Biochemist: The target is general stress protein 26 from Actinoplanes, possibly just one domain of it.

Target sequence: MSPVAALEEDIRNLLATNNMCVLATTDPGGAPHATPVRYFADGFTLIVTSLGDSPKIRNLRADPRMSAGVFAPLTTPESSRGAQLFGTAQILTPGDPGFDARWQIVTRSIHETERTRFLSDPSRCVLAVLTPARIVYTDHWRRRDGHPTRRTLTL

Starting minibinder: SLDLSDEDEERVAELGEKVVKNGDEDALDELYEIFYDAVEKSSSSSSASSYGFINLQFASVSSLLSGGSGKDKVVLNIFIDDDGQIFIFAYNV

A model of the two together, with the target as the first chain:
Amino acid sequence: MSPVAALEEDIRNLLATNNMCVLATTDPGGAPHATPVRYFADGFTLIVTSLGDSPKIRNLRADPRMSAGVFAPLTTPESSRGAQLFGTAQILTPGDPGFDARWQIVTRSIHETERTRFLSDPSRCVLAVLTPARIVYTDHWRRRDGHPTRRTLTL
Amino acid sequence: SLDLSDEDEERVAELGEKVVKNGDEDALDELYEIFYDAVEKSSSSSSASSYGFINLQFASVSSLLSGGSGKDKVVLNIFIDDDGQIFIFAYNV
């Protein structure tokens, strides 16, 4: 397995085994916002459901640049890992090209007891599609196997 | 944080058990209705309260009735996001 393929696999595993991140956005005054969000992974893309008038959505409409922090709970030696995702967000509303495909990923990935009020009324939902251009992955456990603690994937 | 009445707490425990033990979809719907109503009442009765993470644990009634040790628990992990969306993850532990 190539070093890049190994890194991609490690990042996919981190994103698949976590369900929350902190989304960073910038408001019109230049102030940073850090918002805990439930995310759904599609490869390296993160999908977040939201009301259309949410502060995070207004921020992203004005400035689509974002970053996201994903991290595993600190419960075992193997779980000392995380990622910073840097990129942009696309806001999709019902009827936009690509909305239905991303909505299907969300509905198929929901936990069995998880509900979203948007299931009964999808017309109220917007999707923030977070597309990273760069991911910095940190894994202190893999340092013991001779891997660099910090590795960067450029997309 | 949400304040549930004693009656609501008892109902939540009952509904949580039905969800985790039986996969009861009607119980799950009612559980969400209770929490959404509580969030809405909290917002209307005070300035915008921070929402967050709630963990609730109840001894399983069916485990107690079957002569179990009472270590079998229903756990609800609840996240309320910045929009007031509610995500409930329910487990039997």

Structural biologist: All the structures and binding changes here come from computational predictions, not measurements.

Biochemist: Is the candidate with E25H, Y32R and D83E predicted to be neutral for binding?

Structural biologist: No, detrimental, so the starting design remains the reference. In the binder's second helix, H25 loses glutamate's salt bridge to target R115, and R32 loses tyrosine's hydrogen bond to the R115 backbone. Loop residue E83 keeps aspartate's polar contacts. I suspect the helix replacements, which remove negative charge and add positive charge beside an arginine.

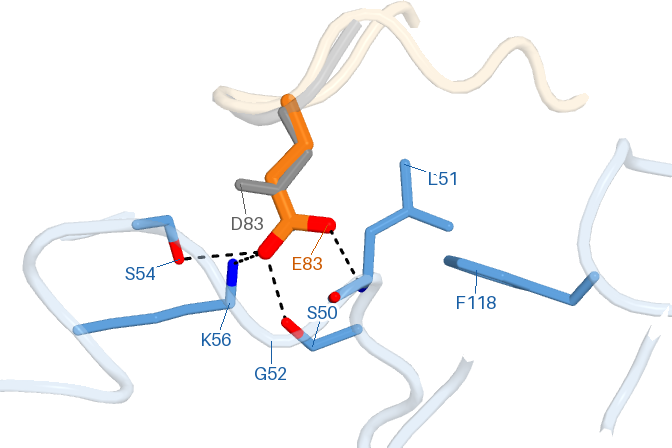
D83E near target S50, L51, S54 and K56, with the old side chain gray, the new one orange and target residues blue. Each close-up shows one of several predicted models, with close polar atoms joined by dashes; some don't hold up in repeat predictions, and the text doesn't count them.

Biochemist: What is the expected binding outcome of E25L with I88F?

Structural biologist: Probably greatly diminished binding. Leucine cannot replace E25's salt bridge to target R115. I88, in the binder's third strand, hydrogen-bonds to target T113 through its backbone, and a bulky ring might disturb that. No reliable bound structure emerges, so this is conjecture.

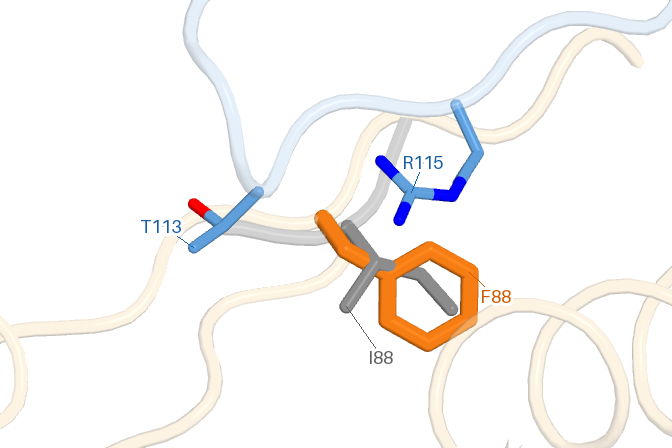
I88F with target T113 and R115.

Biochemist: Would F79L with Y91I be a predicted gain or loss?

Structural biologist: A loss. F79, in the binder's second strand, lies against target M20, P36 and V37, whereas leucine reaches only M20. I91 gives up tyrosine's faint touch on target H111, and the binder shifts. Poorer coverage of the hydrophobic patch is a plausible cause.

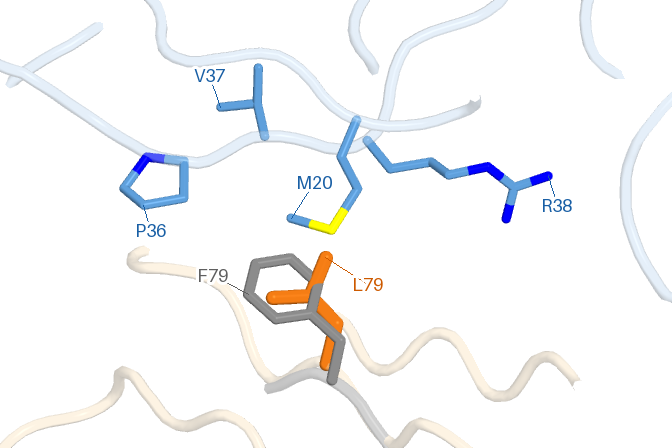
F79L with target M20, P36, V37 and R38.

Biochemist: Would G52V with A90K count as affinity-maturing?

Structural biologist: Yes, predicted affinity matures, and this becomes the reference. In the third strand, K90 keeps alanine's backbone hydrogen bond to target T113, adds another to H111, and forms a salt bridge with E112. That charge pairing is the visible explanation. V52 has no lasting target contact, but it may stiffen the first strand, so I cannot divide the credit.

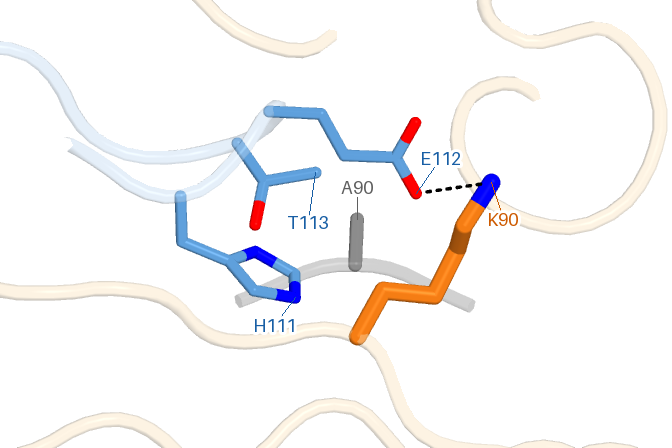
A90K with target H111, E112 and T113.

Biochemist: Is E40D with L65A neutral in the prediction?

Structural biologist: Yes, neutral, and the reference stays. D40, in the second helix, gains a salt bridge to target R117, while position 65 in the third helix stays out of contact. Binder Q85 loses a hydrogen bond to target T49, so gains and losses may cancel.

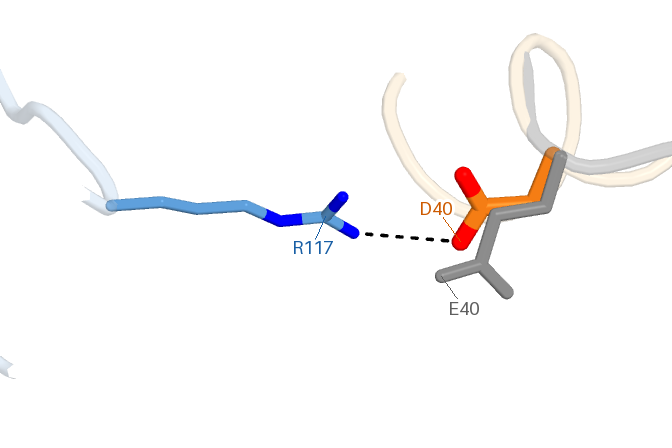
E40D with target R117.

Biochemist: What outcome is expected from Y32L with F89H?

Structural biologist: Probably much weaker binding. L32 still touches target R115 but lacks tyrosine's hydrogen bonds to the T113 and R115 backbone. In the third strand, H89 hydrogen-bonds to target N19 and E114 but loses phenylalanine's contact with R38. Binder K90 also loses its salt bridge. The new polar contacts apparently cannot compensate.

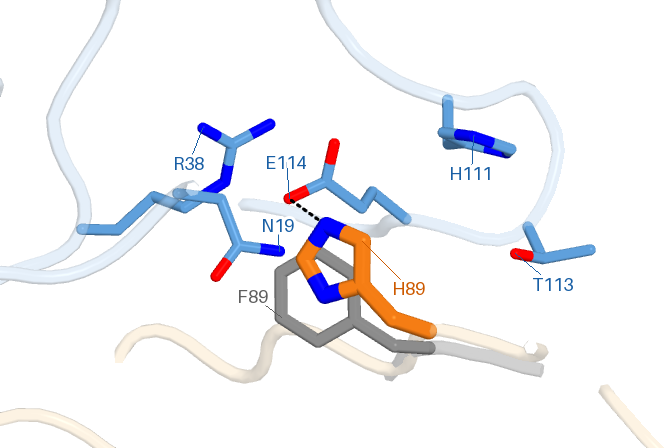
F89H with target N19, R38, H111 and E114.

Biochemist: Would Y51P, K71S and F87R together be a modelled gain or loss?

Structural biologist: A gain, and all three carry forward into the new reference. In the third strand, R87 keeps phenylalanine's packing against target R38 and E114, and adds contact with T116, a hydrogen bond to T49 and a salt bridge to E114. Binder Q85 lets go of T49. In the binder's loops, P51 touches target P36 as tyrosine does, and position 71 remains out of contact. Arginine seems to suit this polar site, though its contribution isn't isolated.

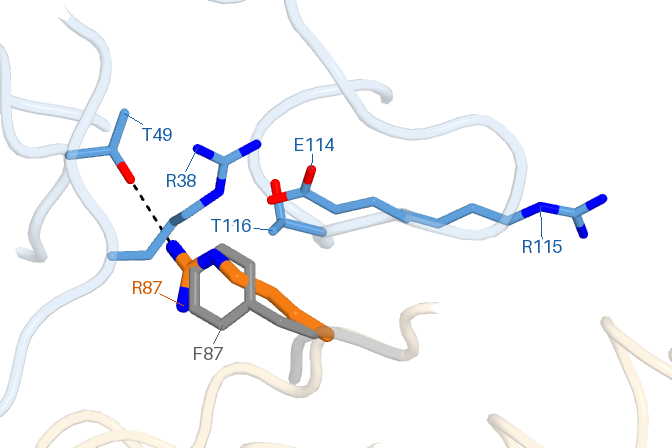
F87R with target R38, T49, E114 and T116.

Biochemist: Would L56F with I86A be expected to mature affinity?

Structural biologist: No, predicted affinity erodes sharply, and the complex cannot be modelled with confidence. In the reference, the binder's first-strand L56 has no stable target contact, and its third-strand I86 only grazes target R115 and T116. The contacts don't explain this; disturbed packing within the binder is one possibility.

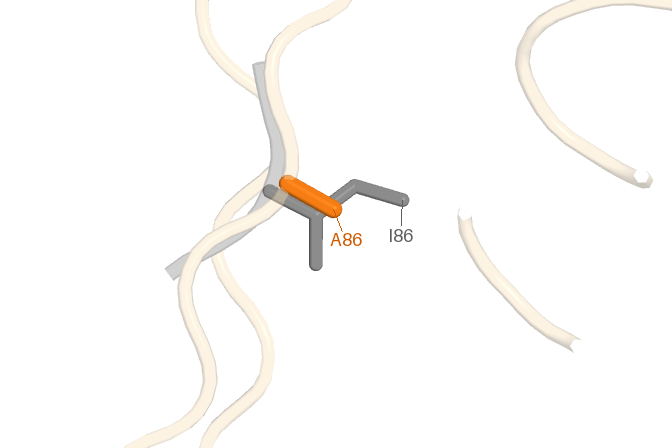
I86A, with no target residue close enough to draw.

Biochemist: Are E40D, A48L and I86A together predicted to be neutral?

Structural biologist: Yes, neutral, so the reference stands. Its E40 already pairs with target R117, and aspartate does likewise. Binder loop position 48 stays clear of the target, and A86 grazes it as isoleucine does. Since I86A is tolerated here, suspicion for the previous result moves to L56F or that particular pairing.

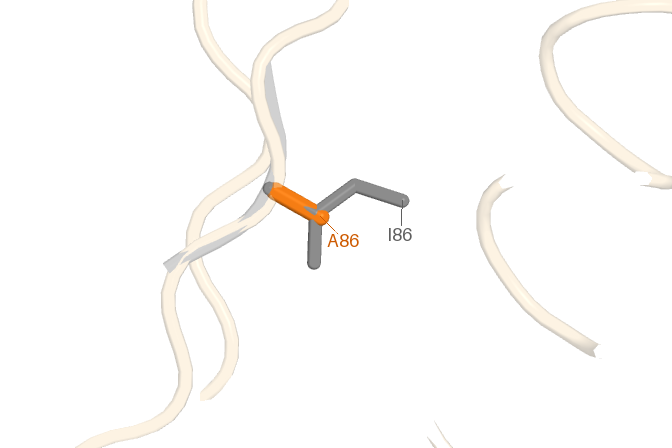
I86A, shown without target residues because none is near enough.

Biochemist: What is the expected outcome of F79I with Q85N?

Structural biologist: Probably a large drop in binding. Like leucine, I79 touches target M20 but misses P36 and V37. In the third strand, N85 preserves glutamine's hydrogen bond to the target R117 backbone and its contact with F118. Elsewhere, binder I88 loses its backbone pairing with target E114. Both aliphatic replacements at 79 uncover the same patch, suggesting the ring matters.

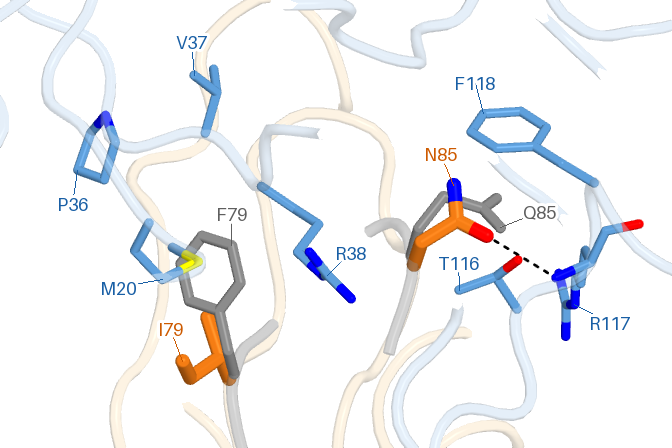
Q85N and F79I with target M20, P36, V37, T116, R117 and F118.

Biochemist: Would Y36L, P51R and F89M be a computed gain or loss?

Structural biologist: A heavy loss, with no dependable placement of the binder. In the reference, Y36 in the second helix rests against target R117, P51 against target P36, and F89 against target R38, H111 and E114. Flexible side chains may fit less snugly than these rings, but I cannot single one out.

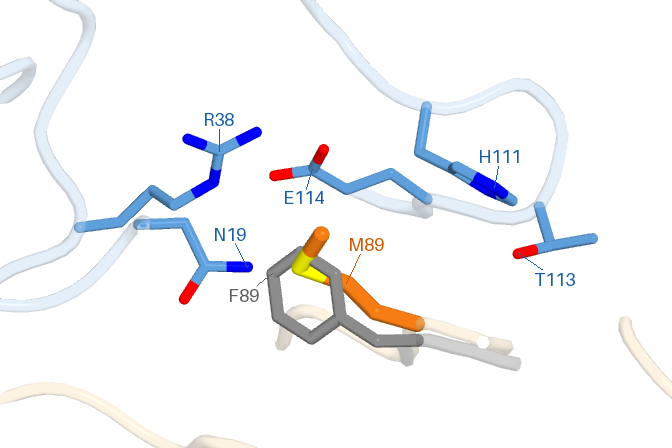
F89M with target N19, R38, H111 and E114.

Biochemist: Would E25L, E33D and F89L be considered affinity-maturing?

Structural biologist: No, modelled affinity erodes. L25 only brushes target R115, with the salt bridge gone, and L89 keeps target H111 and E114 but loses R38. Helix position 33 has no consistent target contact either way, so the other two are likelier causes. E25L permits a bound structure here, hinting that I88F contributes to the earlier collapse.

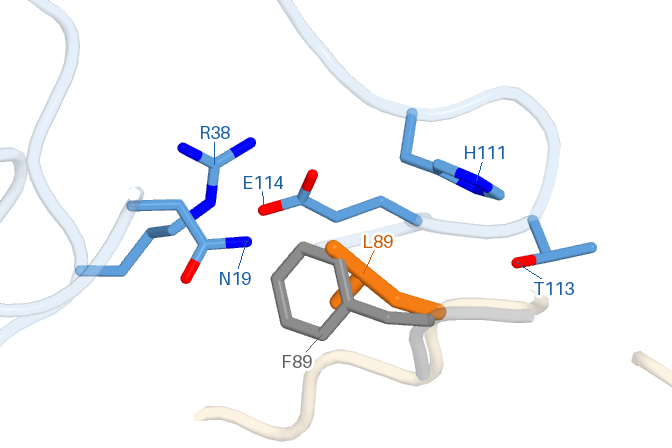
F89L with target N19, R38, H111 and E114.

Biochemist: Is the combination of I54V, I86L and R87F neutral in the model?

Structural biologist: No, detrimental. F87 retains packing against target R38 and E114 but gives up arginine's salt bridge and its hydrogen bond to T49. Binder I88's backbone pairing with E114 goes too. The binder's V54 and L86 have little or no target contact, like the isoleucines they replace. This strengthens the case for R87 without proving it.

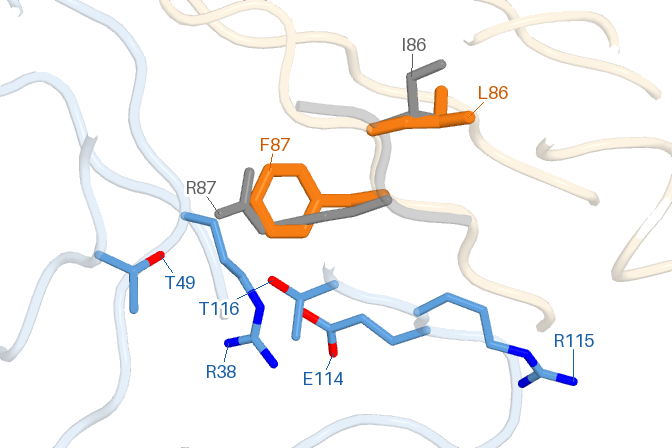
R87F and I86L with target R38, T49, E114 and T116.

Biochemist: What binding outcome is expected from F53Y with I88Y?

Structural biologist: Probably severely diminished binding, and the binder's position becomes uncertain. The reference's first-strand F53 sits against target M20 and P36, where a hydroxyl may be unwelcome. Its I88 makes backbone hydrogen bonds with target T113 and E114. Both candidates with an aromatic at 88 fare badly, perhaps through crowding, though each carries another replacement.

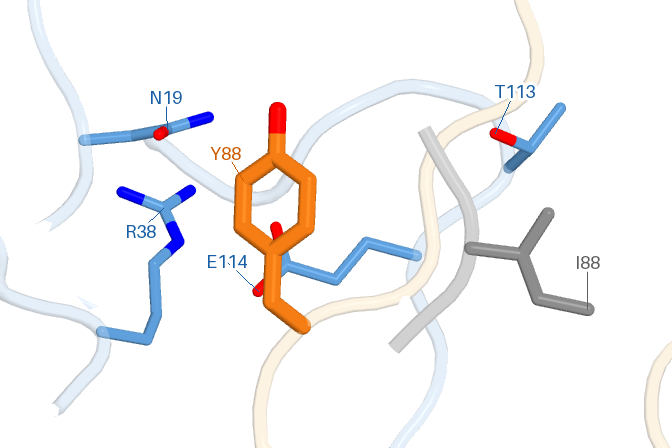
I88Y, laid onto the earlier design's pose, with target N19, R38, T113 and E114.

Biochemist: Would P51F, I86Q and F89R be a predicted gain or loss?

Structural biologist: A large loss, without a trustworthy complex to inspect. P51F changes the binder loop touching target P36, and I86Q makes a hydrophobic strand position polar. F89R puts a positive charge where phenylalanine lies against target R38, which could be repulsive. Any of them might contribute.

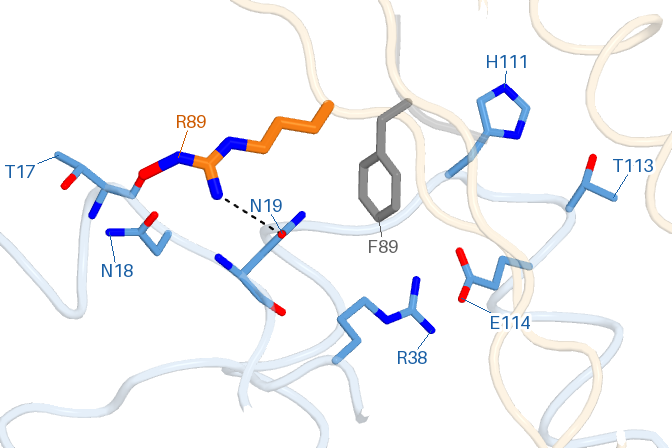
F89R with target N19, R38, H111 and E114.

Biochemist: Would K21R with S50E be expected to mature affinity?

Structural biologist: No, predicted affinity stays flat. Neither binder position, 21 in the first helix or 50 in a loop, engages the target before or after, which probably explains the indifference. The reference is unchanged.

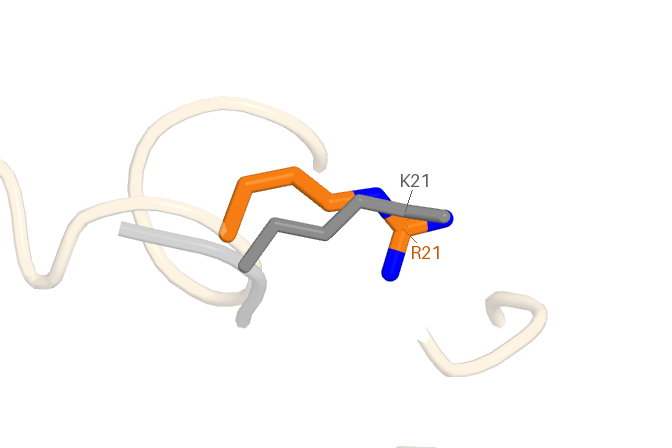
K21R, with no target residue within drawing range.

Biochemist: Which design comes out best overall?

Structural biologist: The one carrying Y51P, G52V, K71S, F87R and A90K. It is predicted to bind far better than the starting design, with a confidently modelled interface.

Final sequence: SLDLSDEDEERVAELGEKVVKNGDEDALDELYEIFYDAVEKSSSSSSASSPVFINLQFASVSSLLSGGSGSDKVVLNIFIDDDGQIRIFKYNV

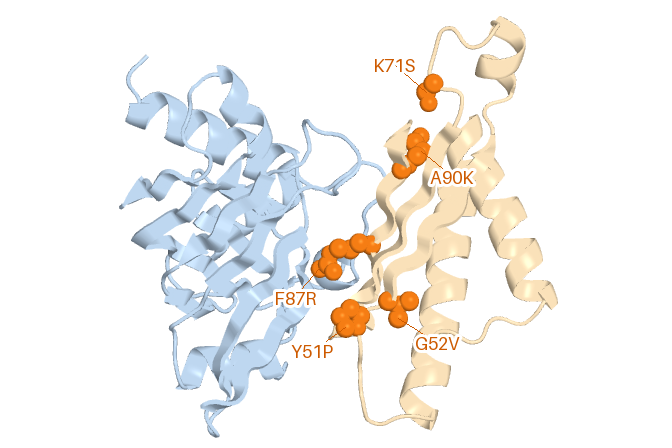
The whole final complex, with the target pale blue, the binder pale orange and side chains that differ from the start as orange spheres.

Biochemist: So what does this target want from a binder?

Structural biologist: The predictions favor a strand that hydrogen-bonds through its backbone at 88 and 90 to the target's H111–E114 loop, with R87 and K90 pairing with target E114 and E112. They favor phenylalanine at binder 53 and 79 over the target's hydrophobic patch around M20 and P36, and at 89 against target R38 and H111.

Along the binder's helix, the favored design offers acidic E25 and D29 to target R115, Y32 to the nearby target backbone, and Y36 and an acid at 40 to target R117. Its loop aspartates, D82 and D83, meet target S54 and K56.

The predictions discourage losing the acid at 25, replacing Y32, F79 or F89, and putting aromatics at 88 or possibly 56. Because every candidate combines replacements, these preferences are inferences for any single position.